A helical minibinder against a Sphingomonadaceae HTH domain protein

The surface covered by the binder on its target, a DNA binding HTH domain-containing protein from Sphingomonadaceae, ran from a short N-terminal helix, along a proline-rich loop, to a helical face where hydrophobic side chains lay among charged ones. The binder was a 79-residue minibinder that met this surface with two helices. All structures and outcomes here were computed with a structural model and, though plausible, have not been checked by experiment.

Target sequence: MAQGAAISVEDLAFATGETAPITLPPANTTLEEEVTALERRRILEALERNGHNHTHTARDLGLSRVGLLKKVDRMGLR

Starting binder sequence: SNLSPASRRLIRIYMGFYRANLKNYKRVLKRFKLYLRAIKKSKDGQRRRLYIIYARGARAYLKRARRVNRKLRAAMAAA

Each step was made on the running best, initially the starting design, and its changes were carried forward only where stated. Residues belong to the binder unless assigned to the target.

Step 1, R64F/V68W, scored below the starting design. On helix 2, R64 had rested against target F14, and V68 against target D11 and F14. The variant could not be placed reliably on the target, so its contacts were unknown. The aromatic rings may have crowded this patch, although neither was tested alone.

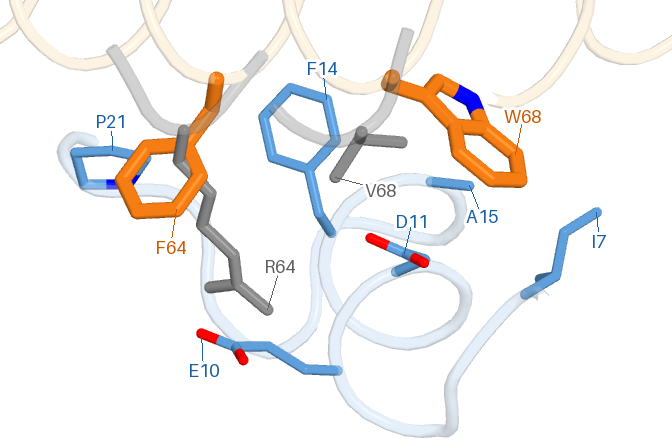
R64F/V68W near target I7, D11, F14 and A15, with old side chains in gray, new ones in orange and target residues in blue. The close-ups each come from a single predicted structure, whose polar contacts are dashed; only those that persist from model to model count as bonds in the text.

Step 2, R49D, scored level with the starting design. R49 on helix 2 had donated a hydrogen bond to the backbone of target L61, whereas the aspartate found no lasting partner. That bond appeared to be dispensable.

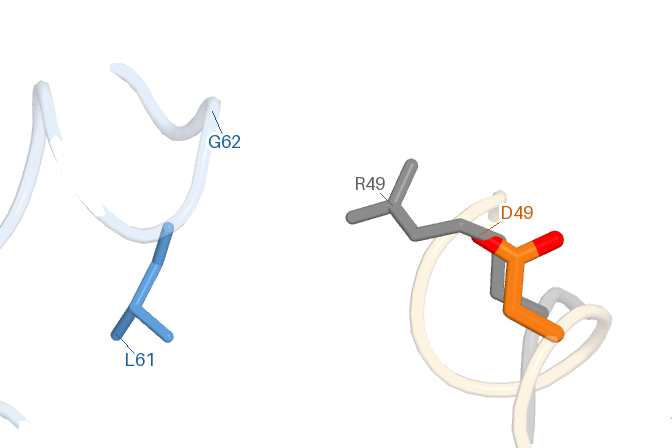
R49D beside target L61 and G62.

In step 3, L50A/Y54L was predicted to improve binding, and it became the running best. On helix 2, L50 had touched target V35, L38, E39 and R42, of which alanine kept only L38. Leucine at 54 retained the tyrosine's contacts with target E34 and L38 but not V35. Meanwhile R31 gained contact with target L31, and Q46 reached target L61 and hydrogen-bonded to its backbone. Smaller side chains may have let the helices settle together better, but the credit could not be divided between them.

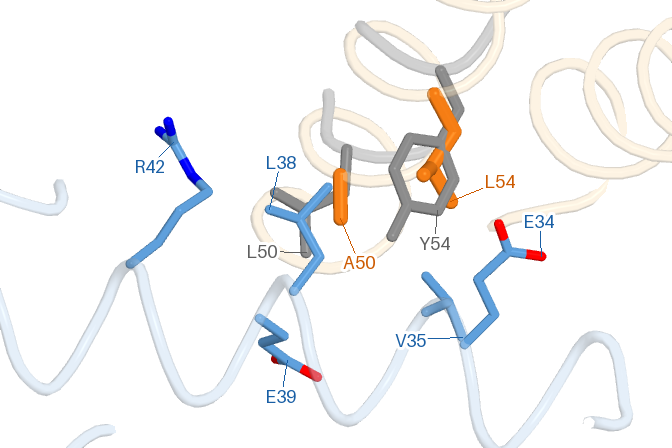
L50A/Y54L facing target E34, V35, L38, E39 and R42.

Step 4, R31K, was predicted to impair binding. From helix 1, the arginine had lain against target P25 and L31, formed a salt bridge with target E34, and hydrogen-bonded to the backbone of target T29 and T30. Lysine kept the salt bridge but lost target T30 and L31. Charge alone seemed insufficient, probably because arginine's broad guanidinium group can span more acceptors than a single amine.

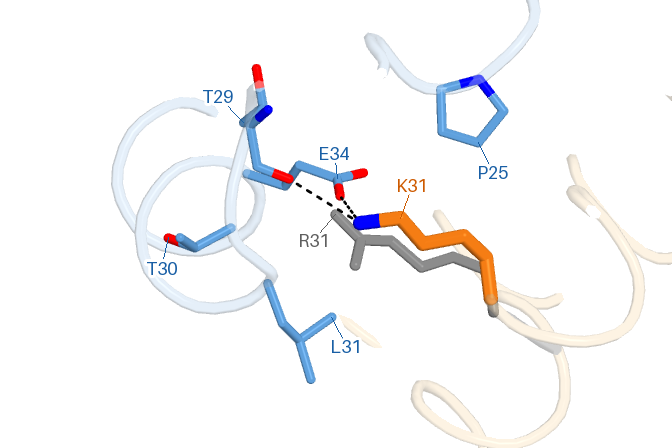
R31K among target P25, T29, T30, L31 and E34.

R73L, in step 5, made no appreciable difference. Neither side chain at this helix 2 position engaged the target steadily, and a new contact between Y14 and target L12 brought no evident benefit.

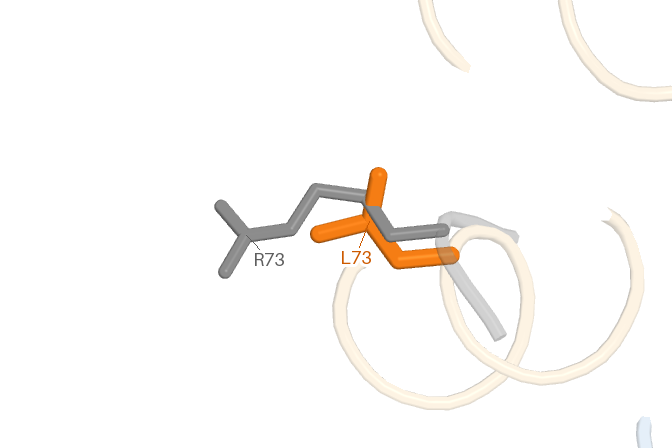
R73L, with no target residue near enough to be drawn.

Step 6, N21Y/K71N, scored about the same as the running best. Position 21 on helix 1 kept its hydrogen bond with target A15, which joined backbone to backbone and so needed no particular side chain. On helix 2, N71 replaced a salt bridge to target D11 with a hydrogen bond and stayed against target A6 and I7 while losing A5. A75 also gained contact with target I7.

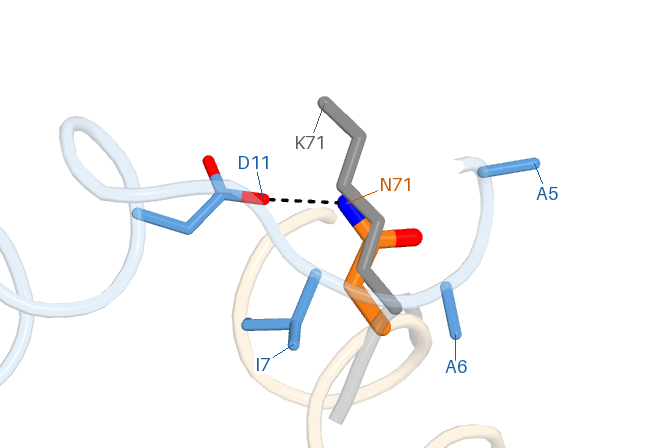
K71N next to target A5, A6, I7 and D11.

In step 7, V28A/Q46T left predicted binding essentially unchanged. Alanine at 28 on helix 1 still reached target L24. Near the start of helix 2, T46 gave up the glutamine's hold on target L61 and hydrogen-bonded to target E39 and K71 instead. Elsewhere Y14 gained target L12 and R31 lost target L31, so gains and losses may have cancelled.

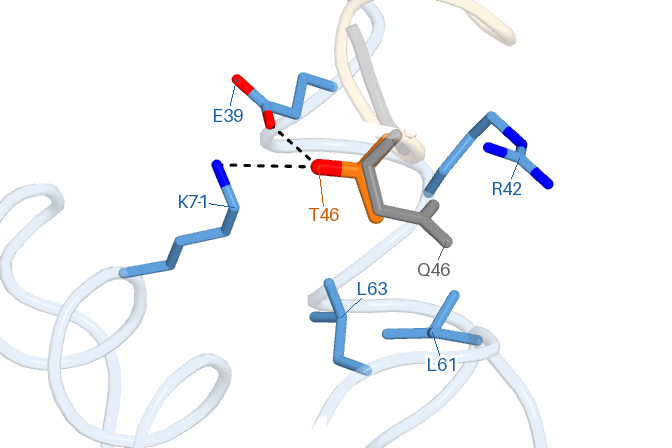
Q46T among target E39, R42, L61, L63 and K71.

Step 8, V28N/R31N, scored far below the running best. V28 had supplied a nonpolar contact with target L24, and R31 had linked the target's loop to its E34. The model gave no dependable arrangement for the new complex. Asparagine is short, polar and uncharged, and plausibly could fill neither role.

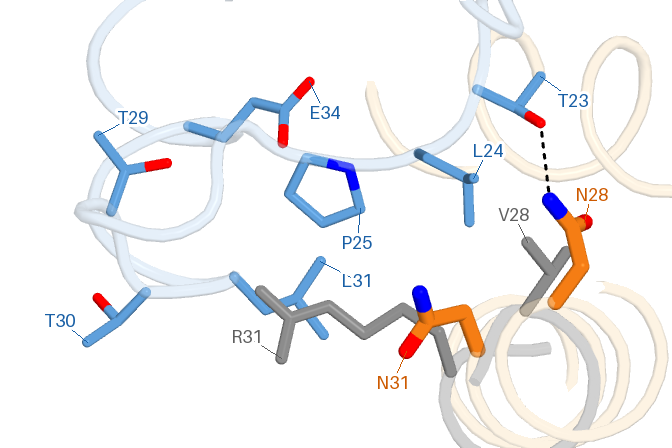
V28N/R31N near target L24, P25, T29, T30 and E34.

With R27Q/R31Y, step 9 was predicted to impair binding. On helix 1, Q27 remained against target L24 but lacked the arginine's hydrogen bond to the backbone of target P25. Y31 lay on target L24 and P25, without the former salt bridge or backbone bonds. Y35 also switched from target E34 to the backbone of target T23, and N24 lost target L24. An aromatic ring apparently could not replace the polar network along this loop.

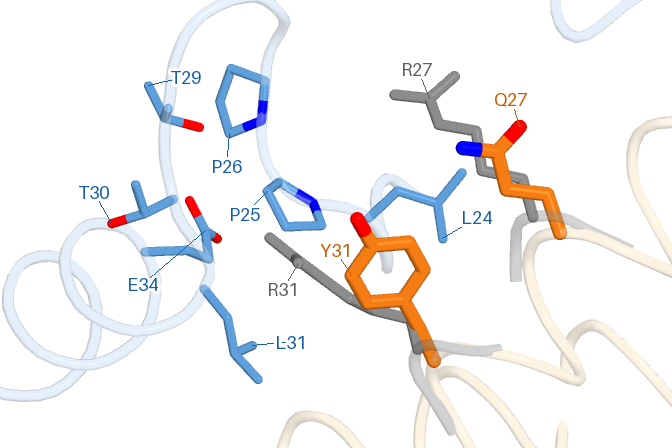
R27Q/R31Y alongside target L24, P25, T29, T30 and E34.

Step 10, L34F/A75N, scored below the running best. L34 on helix 1 had only grazed target L31, as A75 on helix 2 had target I7. Both replacements made fuller contact, and N75 added a hydrogen bond to the backbone of target A5. R47 also reached target V35, but Y35 no longer leaned on target E34, nor Y51 on target L31. The new contacts may have displaced more useful ones.

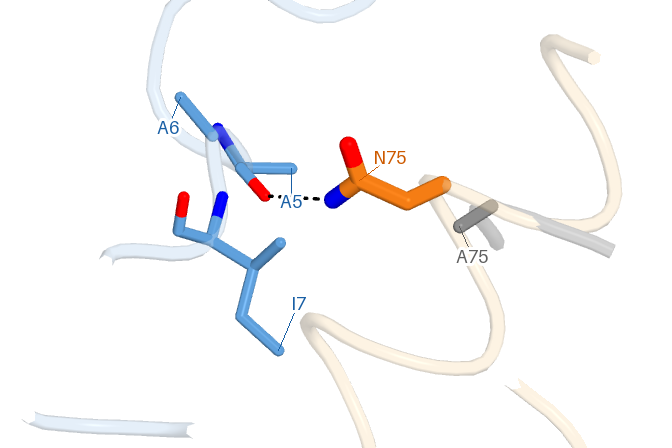
A75N beside target A5, A6 and I7.

Step 11, Q46T/G57N, scored above the running best and replaced it. T46 hydrogen-bonded to target E39 and stayed against target L63, relinquishing the glutamine's contacts with target L61 and K71. Midway along helix 2, N57 only brushed target I22, much as glycine had brushed target T23. R47 gained packing against target E39, while R31 lost target L31. Since Q46T had brought no gain alongside V28A, the accompanying change seemed to matter, though the contacts did not show how.

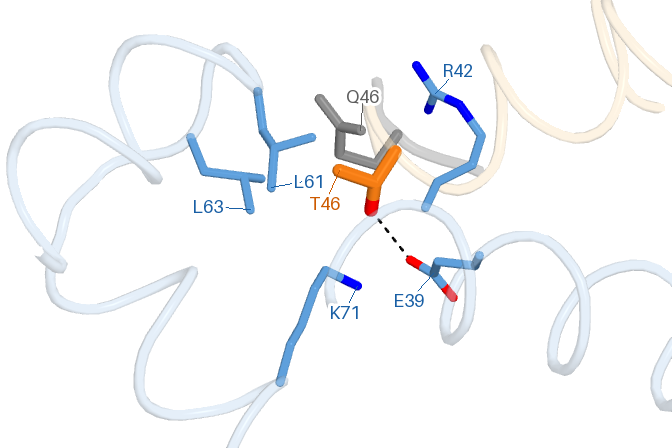
Q46T with target E39, R42, L61, L63 and K71.

K23R, in step 12, scored on a par with the new running best. The change preserved the positive charge at a helix 1 position where neither residue had a persistent target partner.

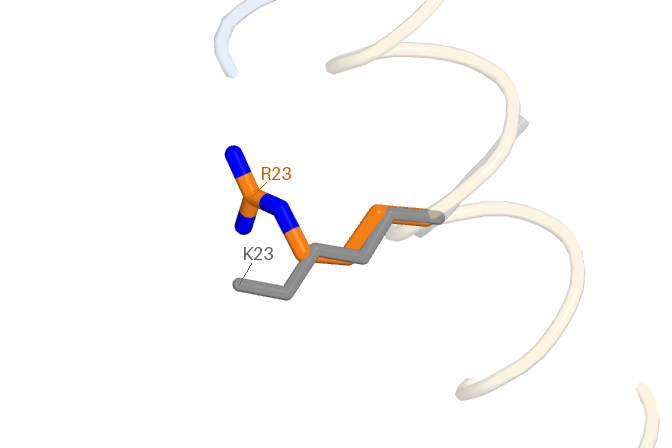
K23R, with no target residue within drawing distance.

Step 13, Y61W/R64N, was predicted neither to improve nor to impair binding. Tryptophan kept the tyrosine's contacts with target F14 and L24 and exchanged target T23 for I22, while N64 still touched target F14. R67 formed a salt bridge with target D11, R31 regained target L31, and R47 lost its packing against target E39. This hydrophobic patch seemed to accept either aromatic ring at 61.

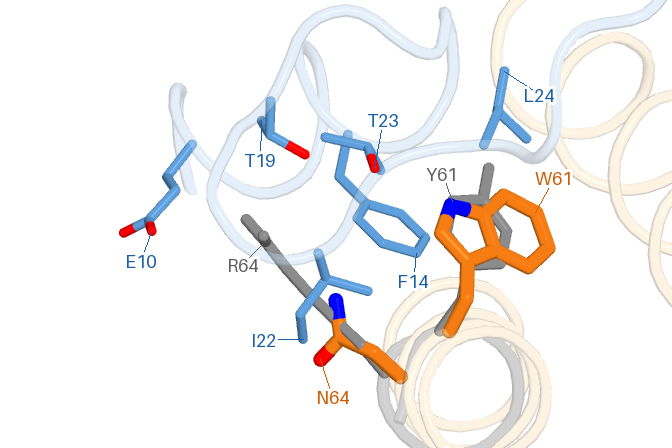
Y61W/R64N near target F14, I22, T23 and L24.

In step 14, F17Y/R64K roughly matched the running best. Y17 on helix 1 covered target L12, A15 and T16 just as phenylalanine had, and K64 took over the contact with target F14, probably through its aliphatic stem.

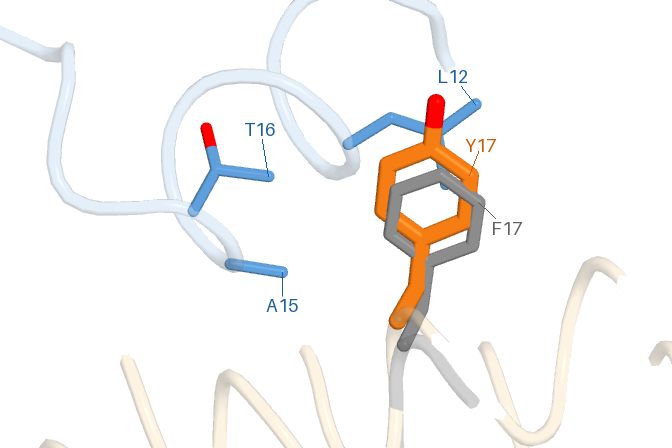
F17Y against target L12, A15 and T16.

Step 15, F17Y alone, also scored level. The ring kept the same partners, although R47 eased away from target E39. The added hydroxyl found no hydrogen bond to the target, suggesting that the ring was the useful part.

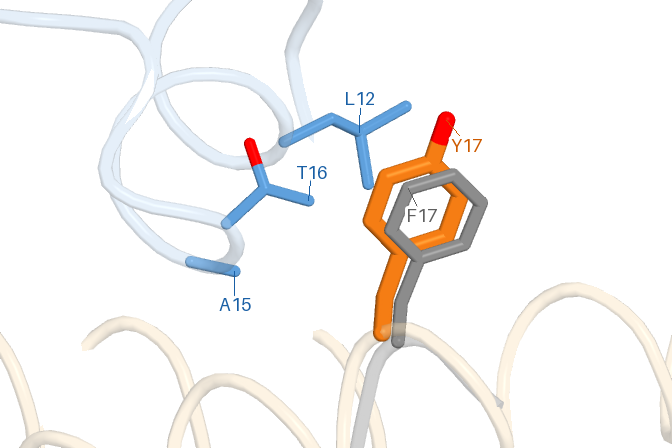
F17Y with target L12, A15 and T16.

Step 16, D44S/A50L, had little effect on predicted binding. In the loop between the binder's helices, serine removed both a salt bridge with target K71 and a like-charge approach to target E39. The restored leucine extended from target L38 to V35 and E39, and R49 bonded to the backbone of target L61, but T46 lost target E39 and L63. These trades may have balanced, so alanine at 50 was not shown to be essential.

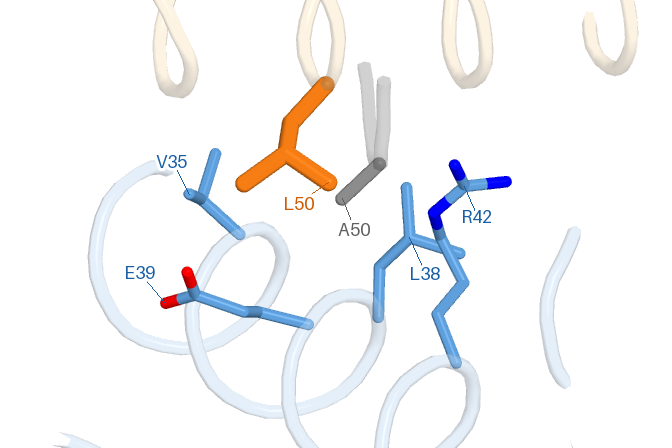
A50L facing target V35, L38, E39 and R42.

Step 17, S42E, was predicted to improve binding and was kept. Neither residue at this loop position made steady contact with the target. T46 gained packing against target K71, while R47 lost its hydrogen bond to target T36 and its salt bridge and packing with target E39. The contacts did not explain the gain, which may have arisen indirectly through the loop's shape or charge.

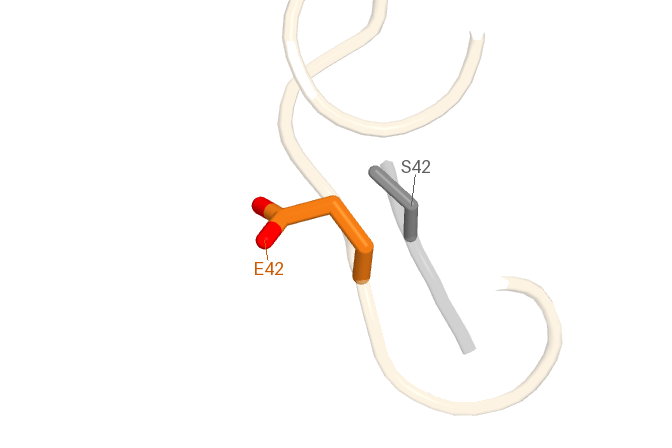
S42E, with no target residue close enough to be shown.

The best design overall carried S42E/Q46T/L50A/Y54L/G57N. It scored far above the starting design, and its interface was predicted with confidence.

Final binder sequence: SNLSPASRRLIRIYMGFYRANLKNYKRVLKRFKLYLRAIKKEKDGTRRRAYIILARNARAYLKRARRVNRKLRAAMAAA

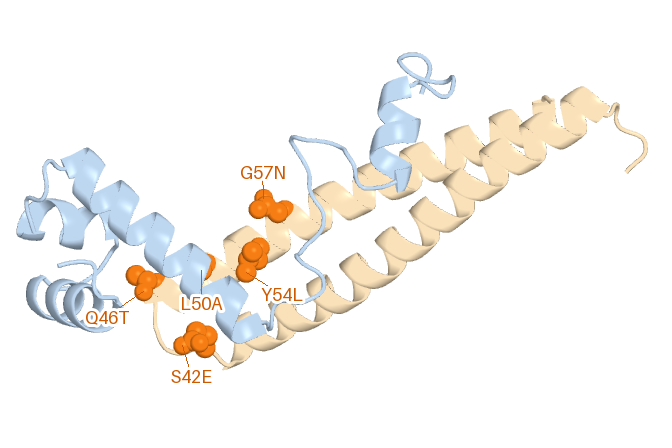
The final complex, with the target in pale blue, the binder in pale orange and side chains that differ from the start as orange spheres.

Taken together, the predictions favored arginine at 31, where it could bond to the backbone of target T29 and T30 and pair with target E34, supported by R27, V28 and Y35. The target's N-terminal region was served by aromatic and nonpolar side chains: Y14 and L72 at target I7, phenylalanine or tyrosine at 17 over target L12, A15 and T16, and tyrosine or tryptophan at 61 with V68 around target F14. Positions 21, 49 and 71 tolerated quite different residues, and 64 accepted lysine or asparagine.

Opposite target L38, the predictions favored the compact nonpolar pair A50 and L54. They also favored T46, hydrogen-bonded to target E39, in combination with N57, and glutamate at 42 outside the interface. They argued against replacing R31, even with lysine, against placing large aromatics at both 64 and 68, and against L34F/A75N, which added contacts while losing established ones.